The starting design was a helical, 75-residue minibinder against a flavin reductase family protein from an unclassified Streptomyces.

Target sequence: MSAHLPTAVAERRGVSRDDFREVMTRFPACVTVVTAYDEDGPAGCTATAVVSLTDRPPSMAVSLNSGSGTLRRIVAAGTFAVNVLPAHLGHLVEQFATAGAAHRFDGVDFGPRHGAPVLAEAVASVVCDVTHTVPLLDHTLLVGAVVSAGATDDGEPLVLYRRAGHRLGGHRLAE

Starting sequence: MPLYSIEEWAELFEEAWKRGDDEGRHRFVRDFLEQYDSSSPEEREEMDAFMDDAADDPDLSEDAFDFADYFFLLA

The two are predicted to dock like this:
């Protein structure tokens, strides 16, 4: 029959989508591309909903739209990479979000690492074996155990803030 | 003043995301974000409802869902 939803107070409404989006622009995020290989070649999409879940064992979580072809291909492959984009490759943000699947890697330098495509210019990358897929609302939380990790010493990440890409300003707090 | 009506956006979406090439998708994204940014909250609600309805289309290219997440970041 039907599941009962826990009823929030009937008049407790969430914020409007417009207000929520505006507030989210104040949450700085590094911009990543999540990638996988399958029999058709490399797949990938732009993602900012990425976190370190735990280090016992080292694990990543990524939230992707449940309808994403990239998500479907990641689940089928069982292995994916998270690639932190450098500030100078800002054009890849739209390319990995909107280009047709066969064209997303056009002009992109990448190669295999532990069975996943790793972008050669990534500031940092991790390769994960999928351990959980958790459908939540219209998204799926993808969880992976980290089997490979790397970072550059001198890479400058692309930061999304207030709807625009930024470089870090070069000011570090004294310590 | 809106660049396109909701009905026109439906046609443009199909052209870009079911039949279009990468250049067509880029133009759609640019124009949709431009109109969204200049729209009233009520007009944005209509554009949001449009995107929700488009996402329910069983013939929708799986690529378009990656745009939906990108749109969230920039709208």
């Amino acid at each position: 029959m039907s599941a009962h939803l826990p009823t929030a107070v009937a008049e407790r409404r969430g914020v409007s989508r417009d207000d929520f989006r505006e507030v989210m622009t104040r949450f700085p995020a590094c911009v990543t591309v999540v990638t996988a290989y399958d029999e058709d070649g490399p797949a990938g999409c732009t993602a900012t909903a990425v976190v370190s879940l735990t280090d016992r064992p080292p694990s990543m979580a990524v939230s992707l739209n449940s309808g994403s072809g990239t998500l479907r291909r990641i689940v089928a492959a069982g292995t994916f990479a998270v690639n932190v984009l450098p500030a100078h490759l800002g054009h890849l943000v739209e390319q990995f979000a909107t280009a047709g699947a066969a064209h997303r890697f056009d002009g992109v330098d990448f190669g295999p690492r532990h069975g996943a495509p790793v972008l050669a210019e990534a500031v940092a990358s991790v390769v994960c074996d999928v351990t959980h897929t958790v459908p939540l609302l219209d998204h799926t939380l993808l969880v992976g155990a980290v089997v490979s990790a790397g970072a550059t010493d001198d890479g400058e990440p692309l930061v999304l803030y207030r709807r625009a890409g930024h470089r870090l300003g070069g000011h570090r707090l004294a310590e | 003043m809106p660049l396109y009506s909701i009905e026109e956006w439906a046609e443009l979406f199909e052209e870009a995301w079911k039949r279009g090439d990468d250049e067509g998708r880029h133009r759609f994204v640019r124009d949709f974000l431009e109109q969204y940014d200049s729209s009233s909250p009520e007009e944005r609600e209509e554009m949001d409802a449009f995107m929700d309805d488009a996402a329910d289309d069983p013939d929708l290219s799986e690529d378009a869902f990656d745009f939906a997440d990108y749109f969230f970041l920039l709208a």

Binder helix 4 formed most of the interface, reaching target Asn65, Ala97 and Arg104. Helix 2 lay against target Glu94 and Thr98, while helix 3 faced the charged target residues Arg17, Asp18 and Arg21. All structures and binding outcomes were computed, not measured. Below, residues belong to the binder unless labelled as target, and each mutant is compared with the parent sequence, the best design up to that point.

W17Q+V29T replaced two side chains that rested on target Thr98. The predicted outcome was a large decline in binding. Gln17 moved to target Gly100, Thr29 hydrogen-bonded to target Glu94, and Asp22 lost its hydrogen bonds to the target. Removing nonpolar cover from target Thr98 may have been costly.

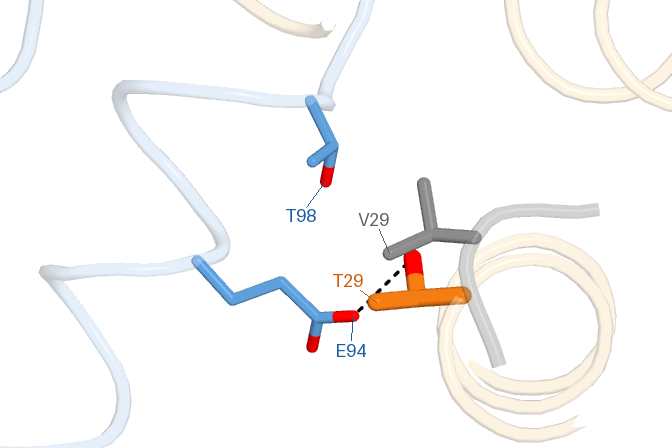
V29T beside target Glu94 and Thr98, with the old side chain gray, the new one orange and target residues blue. Here and below, any dashes link polar atoms that lie close in one sampled model; the text counts only contacts that most of the models share.

R25T+Y36E altered residues hydrogen-bonded to the target Thr98 backbone and target Arg21, respectively. The mutant was predicted to bind far worse. It could not be placed reliably on the target, leaving the cause unclear.

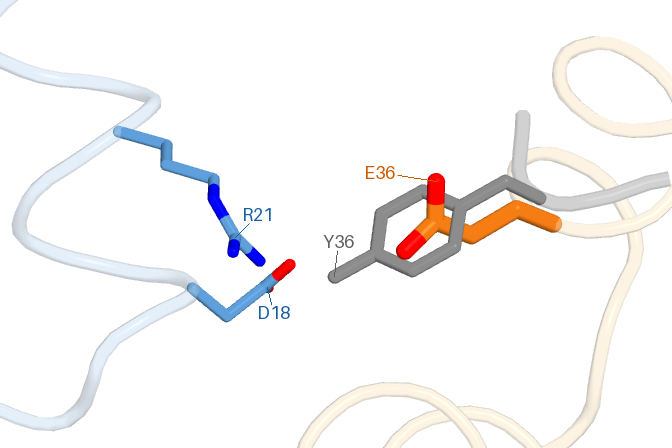
Y36E, overlaid on the parent pose, near target Asp18 and Arg21.

In H26K+F65Y, the histidine had hydrogen-bonded to target Glu94, and the phenylalanine had lain against target Asn65 and Gly67. With both substitutions, modelled binding became neither appreciably tighter nor weaker. Tyr65 kept the ring's contacts and Lys26 found no stable partner, suggesting that the histidine's bond was dispensable here.

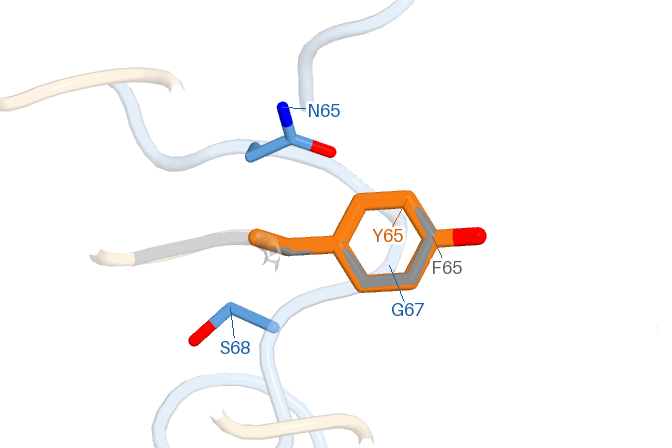
F65Y beside target Asn65, Gly67 and Ser68.

D48R+F67M replaced an aspartate paired with target Arg21 and a ring touching target Thr98. Predicted binding was weaker than that of the parent sequence. Met67 retained the old contacts, while Arg48 paired with target Asp18 but approached the like-charged target Arg17. That repulsion, or Phe72 losing contact with target Phe20 and Arg21, may have contributed.

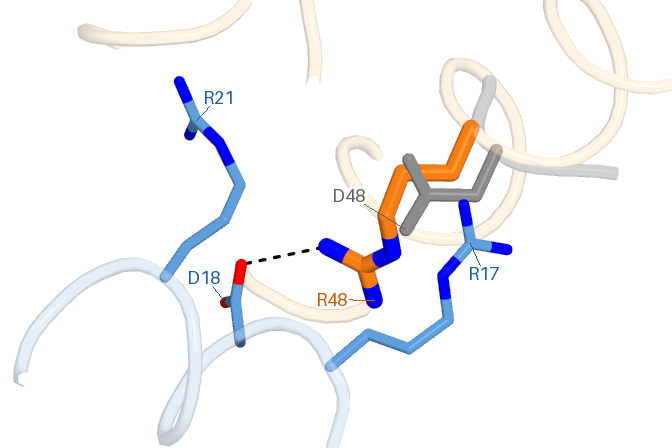
D48R among target Arg17, Asp18 and Arg21.

R25T+R44K changed arginines that bonded to the target Thr98 backbone and target Asp18, respectively. The result was a decline in computed binding. Lys44 kept the salt bridge, whereas Thr25 touched target Thr98 without the hydrogen bond, probably for lack of reach.

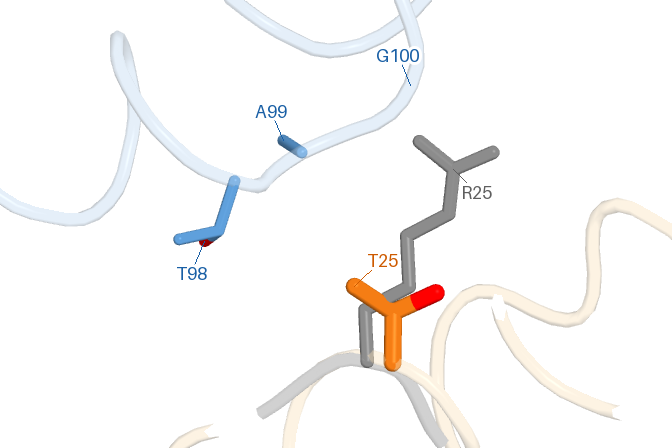
R25T near target Thr98, Ala99 and Gly100.

W17P+D69G+Y70L replaced Trp17 on target Thr98, Asp69 bonded to target Asn65 and His139, and Tyr70 spanning target Val93, Glu94, Ala97 and Thr98. The mutant was expected to bind far worse. Pro17 only grazed target His103, Gly69 had no lasting contact, and Leu70 reached only target Ala97. Besides shrinking the interface, proline and glycine may have destabilized their helices.

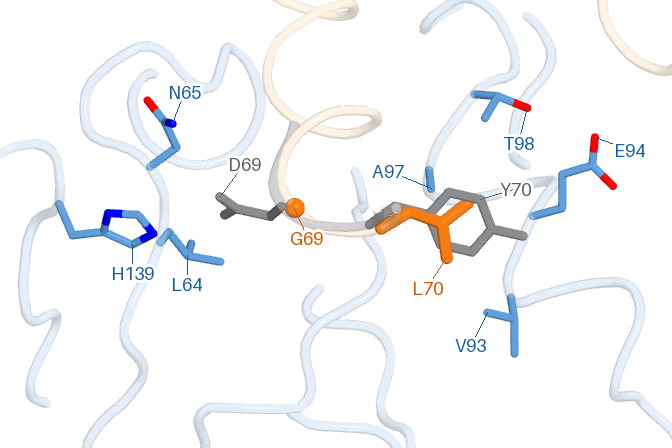
Y70L and D69G with target Asn65, Val93, Glu94, Ala97, Thr98 and His139.

F65Y+L74V changed the ring on target Asn65 and Gly67 and a leucine against target Arg163. Once these were introduced, predicted binding became tighter, and the mutant became the parent sequence. Tyr65 kept the same partners and Val74 only brushed target Arg163, so the contacts did not explain the gain.

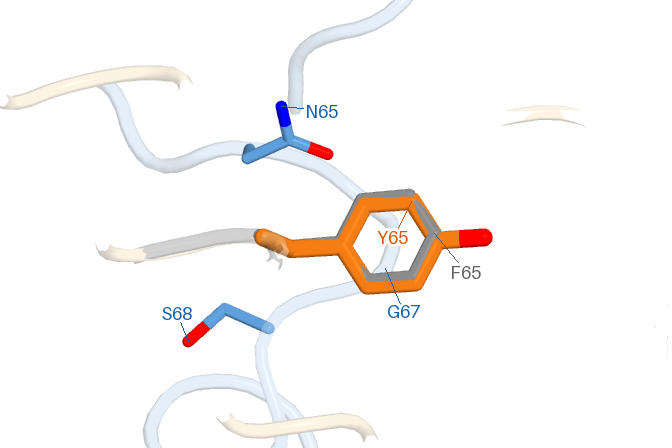
F65Y with target Asn65, Gly67 and Ser68.

V29A+E62D+D66R altered Val29 on target Thr98 and two acids, Glu62 and Asp66, paired with target Arg72 and Arg104. The mutant was modelled as binding far less strongly than the parent sequence. No dependable pose emerged, although placing a positive charge opposite target Arg104 was a plausible cause.

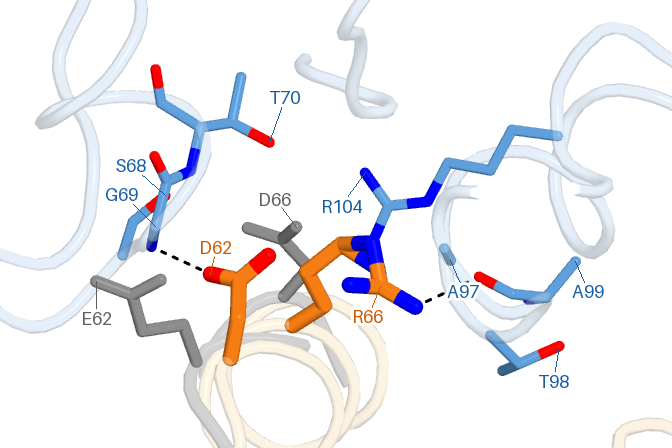
D66R and E62D near target Ser68, Gly69, Ala97 and Arg104.

In D22E+D48R+F72W, Asp22 had hydrogen-bonded to target Gly100 and His103, Asp48 had paired with target Arg21, and Phe72 had touched target Phe20, Arg21 and Met24. The predicted outcome was a decline. Glu22 lost the bond to target His103, Arg48 paired with target Asp18 but sat near target Arg21, and Trp72 no longer reached target Met24. Any of these could have contributed.

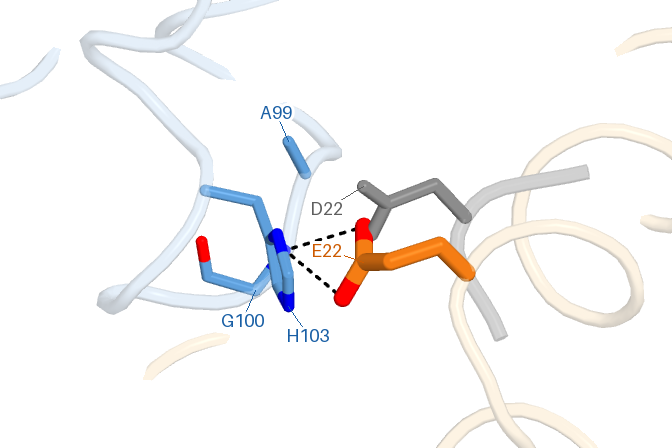
D22E beside target Ala99, Gly100 and His103.

D48S+E62K+L73F replaced the acids paired with target Arg21 and Arg72 and a leucine against target Thr48 and Leu160. The mutant was predicted to bind worse. Both salt bridges disappeared, Lys62 faced the like-charged target Arg72, and Phe73 made only glancing contacts, suggesting a poorer match in both charge and shape.

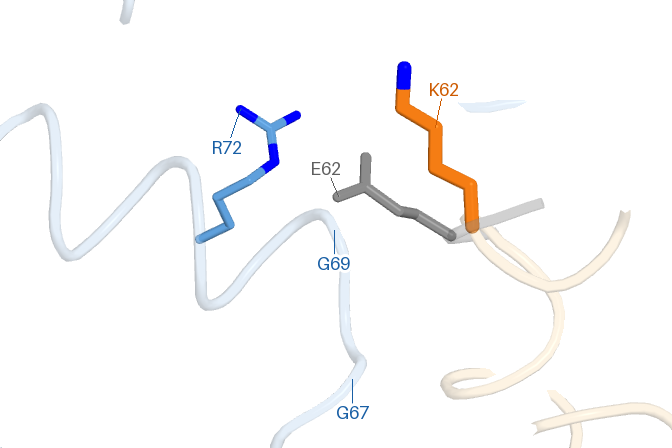
E62K near target Gly67, Gly69 and Arg72.

E62D+D63S+F67Y changed Glu62, paired with target Arg72, Asp63, bonded to the target Ala101 backbone, and Phe67, resting on target Thr98. With these substitutions, computed binding became much weaker. Tyr67 preserved its contacts, but Asp62 lost the salt bridge and Ser63 the hydrogen bond, probably because both were too short.

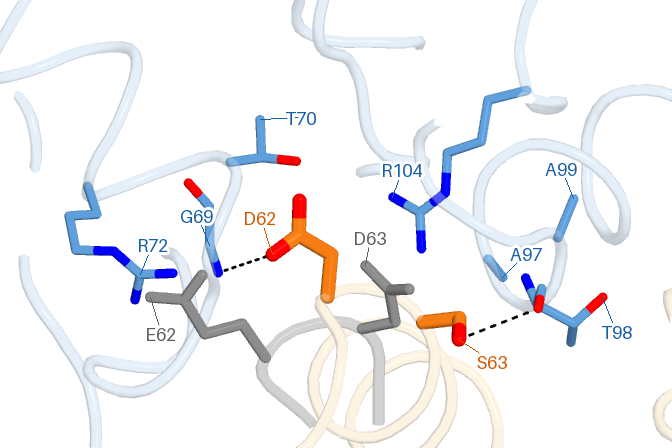
E62D and D63S with target Gly69, Arg72, Ala97 and Arg104.

H26K+D52E+S61P altered the partners of target Glu94 and Arg17, plus a loop serine with no stable target contact. The mutant was expected to bind less strongly than the parent sequence. Glu52 kept its salt bridge, Lys26 only skimmed target Glu94, and Pro61 gained no partner. Since H26K had appeared earlier without net loss, the longer acid or a stiffer loop may have mattered.

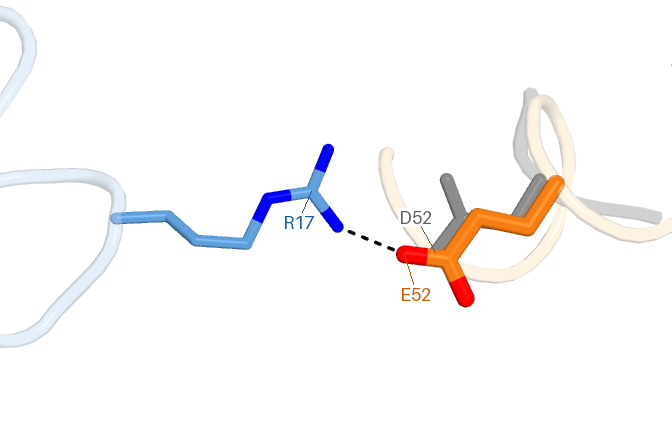
D52E beside target Arg17.

H26R+V29A+F72W changed His26 at target Glu94, Val29 at target Thr98, and Phe72 at target Phe20, Arg21 and Met24. Predicted binding declined. Arg26 and Ala29 scarcely reached the target, and Trp72 retained only target Arg21. Trp17 and Arg25 also lost contacts with target Thr98, suggesting that this patch had loosened.

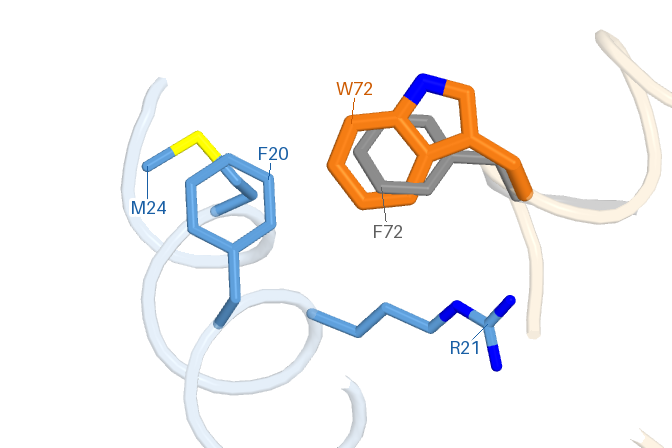
F72W near target Phe20, Arg21 and Met24.

D22E+D48R+A54L replaced Asp22 at target Ala99, Gly100 and His103, Asp48 paired with target Arg21 but near target Asp18, and Ala54, which lacked a stable target contact. The mutant was predicted to bind better and became the parent sequence. Glu22 stayed on the same loop, Arg48 paired with target Asp18, and Asp52 and Asp56 gained salt bridges to target Arg21 and Arg17, respectively. Better charge matching may have helped, and Leu54, still off the interface, may have stabilized helix 3. D22E+D48R had fared worse alongside F72W, so the accompanying substitution mattered.

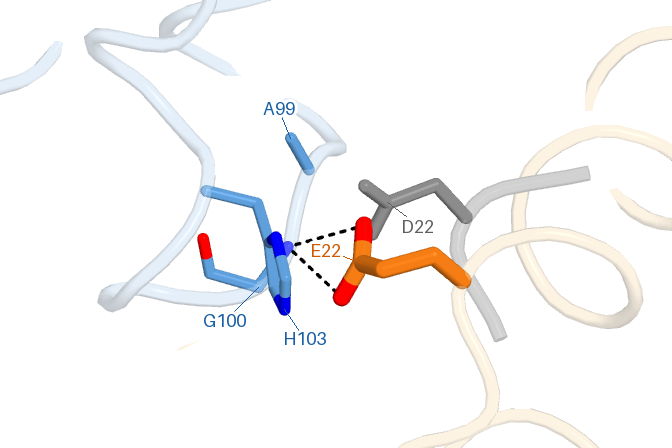
D22E with target Ala99, Gly100 and His103.

R19E+F72W changed an arginine without a steady target partner and the ring on target Arg21. Once both were introduced, modelled binding became weaker. Glu19 remained off the interface and Trp72 added contact with target Met24, which did not account for the loss.

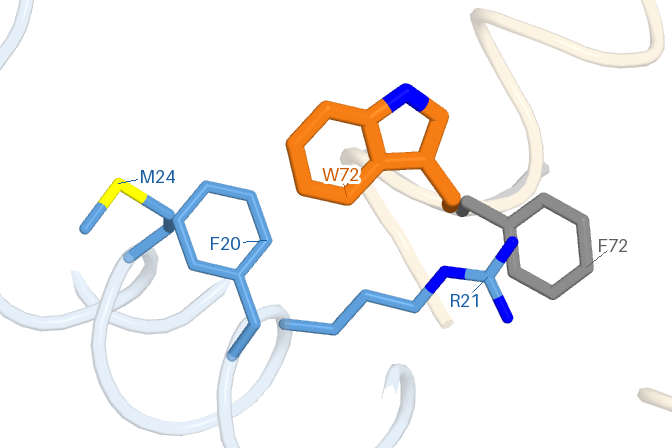
F72W beside target Phe20, Arg21 and Met24.

D21N+F72W combined the same ring substitution with one at a loop aspartate outside the interface. The mutant was predicted to bind far less strongly than the parent sequence. Asn21 found no partner, Trp72 touched target Arg21 and Met24, and Asp69 regained hydrogen bonds to target Asn65 and His139. These contacts left the decline unexplained.

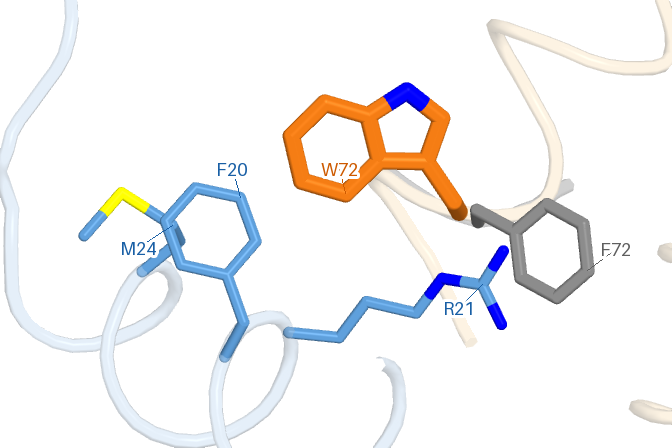
F72W with target Phe20, Arg21 and Met24.

The best design carried D22E+D48R+A54L+F65Y+L74V. It had a confidently modelled interface and was predicted to bind far better than the starting design.

Final sequence: MPLYSIEEWAELFEEAWKRGDEEGRHRFVRDFLEQYDSSSPEEREEMRAFMDDLADDPDLSEDAYDFADYFFLVA

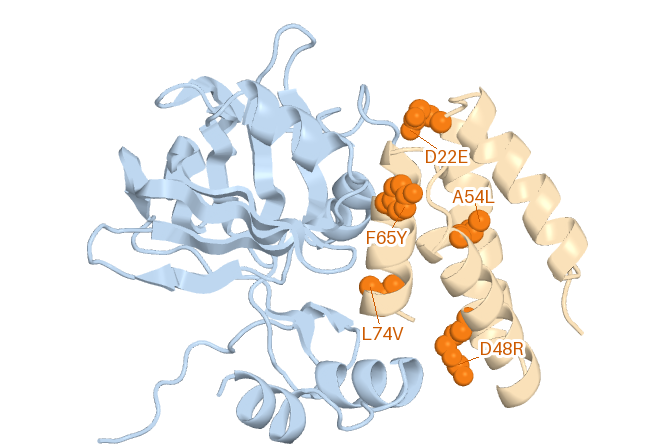
The final complex, with the target pale blue, the binder pale orange and substituted side chains as orange spheres.

Overall, the predictions favored acidic side chains on helix 4: Glu62 long enough to reach target Arg72, Asp63 at the target Ala101 backbone, and Asp66 opposite target Arg104. Packing came from Tyr65 on target Asn65 and Gly67, Phe67, Tyr70 and Val29 around target Thr98, Phe72 on target Arg21, and Leu73 on target Leu160. Glu22 held the loop around target Gly100. On helix 3, with Leu54 present, the favored pattern was Arg48 opposite target Asp18, and Asp52 and Asp56 opposite the neighboring target arginines. The predictions disfavored mutants that shortened or reversed the helix 4 acids, trimmed side chains around target Thr98, put proline or glycine in helices, or carried Trp72. Because substitutions were always made in combination, these preferences for single positions remained inferences.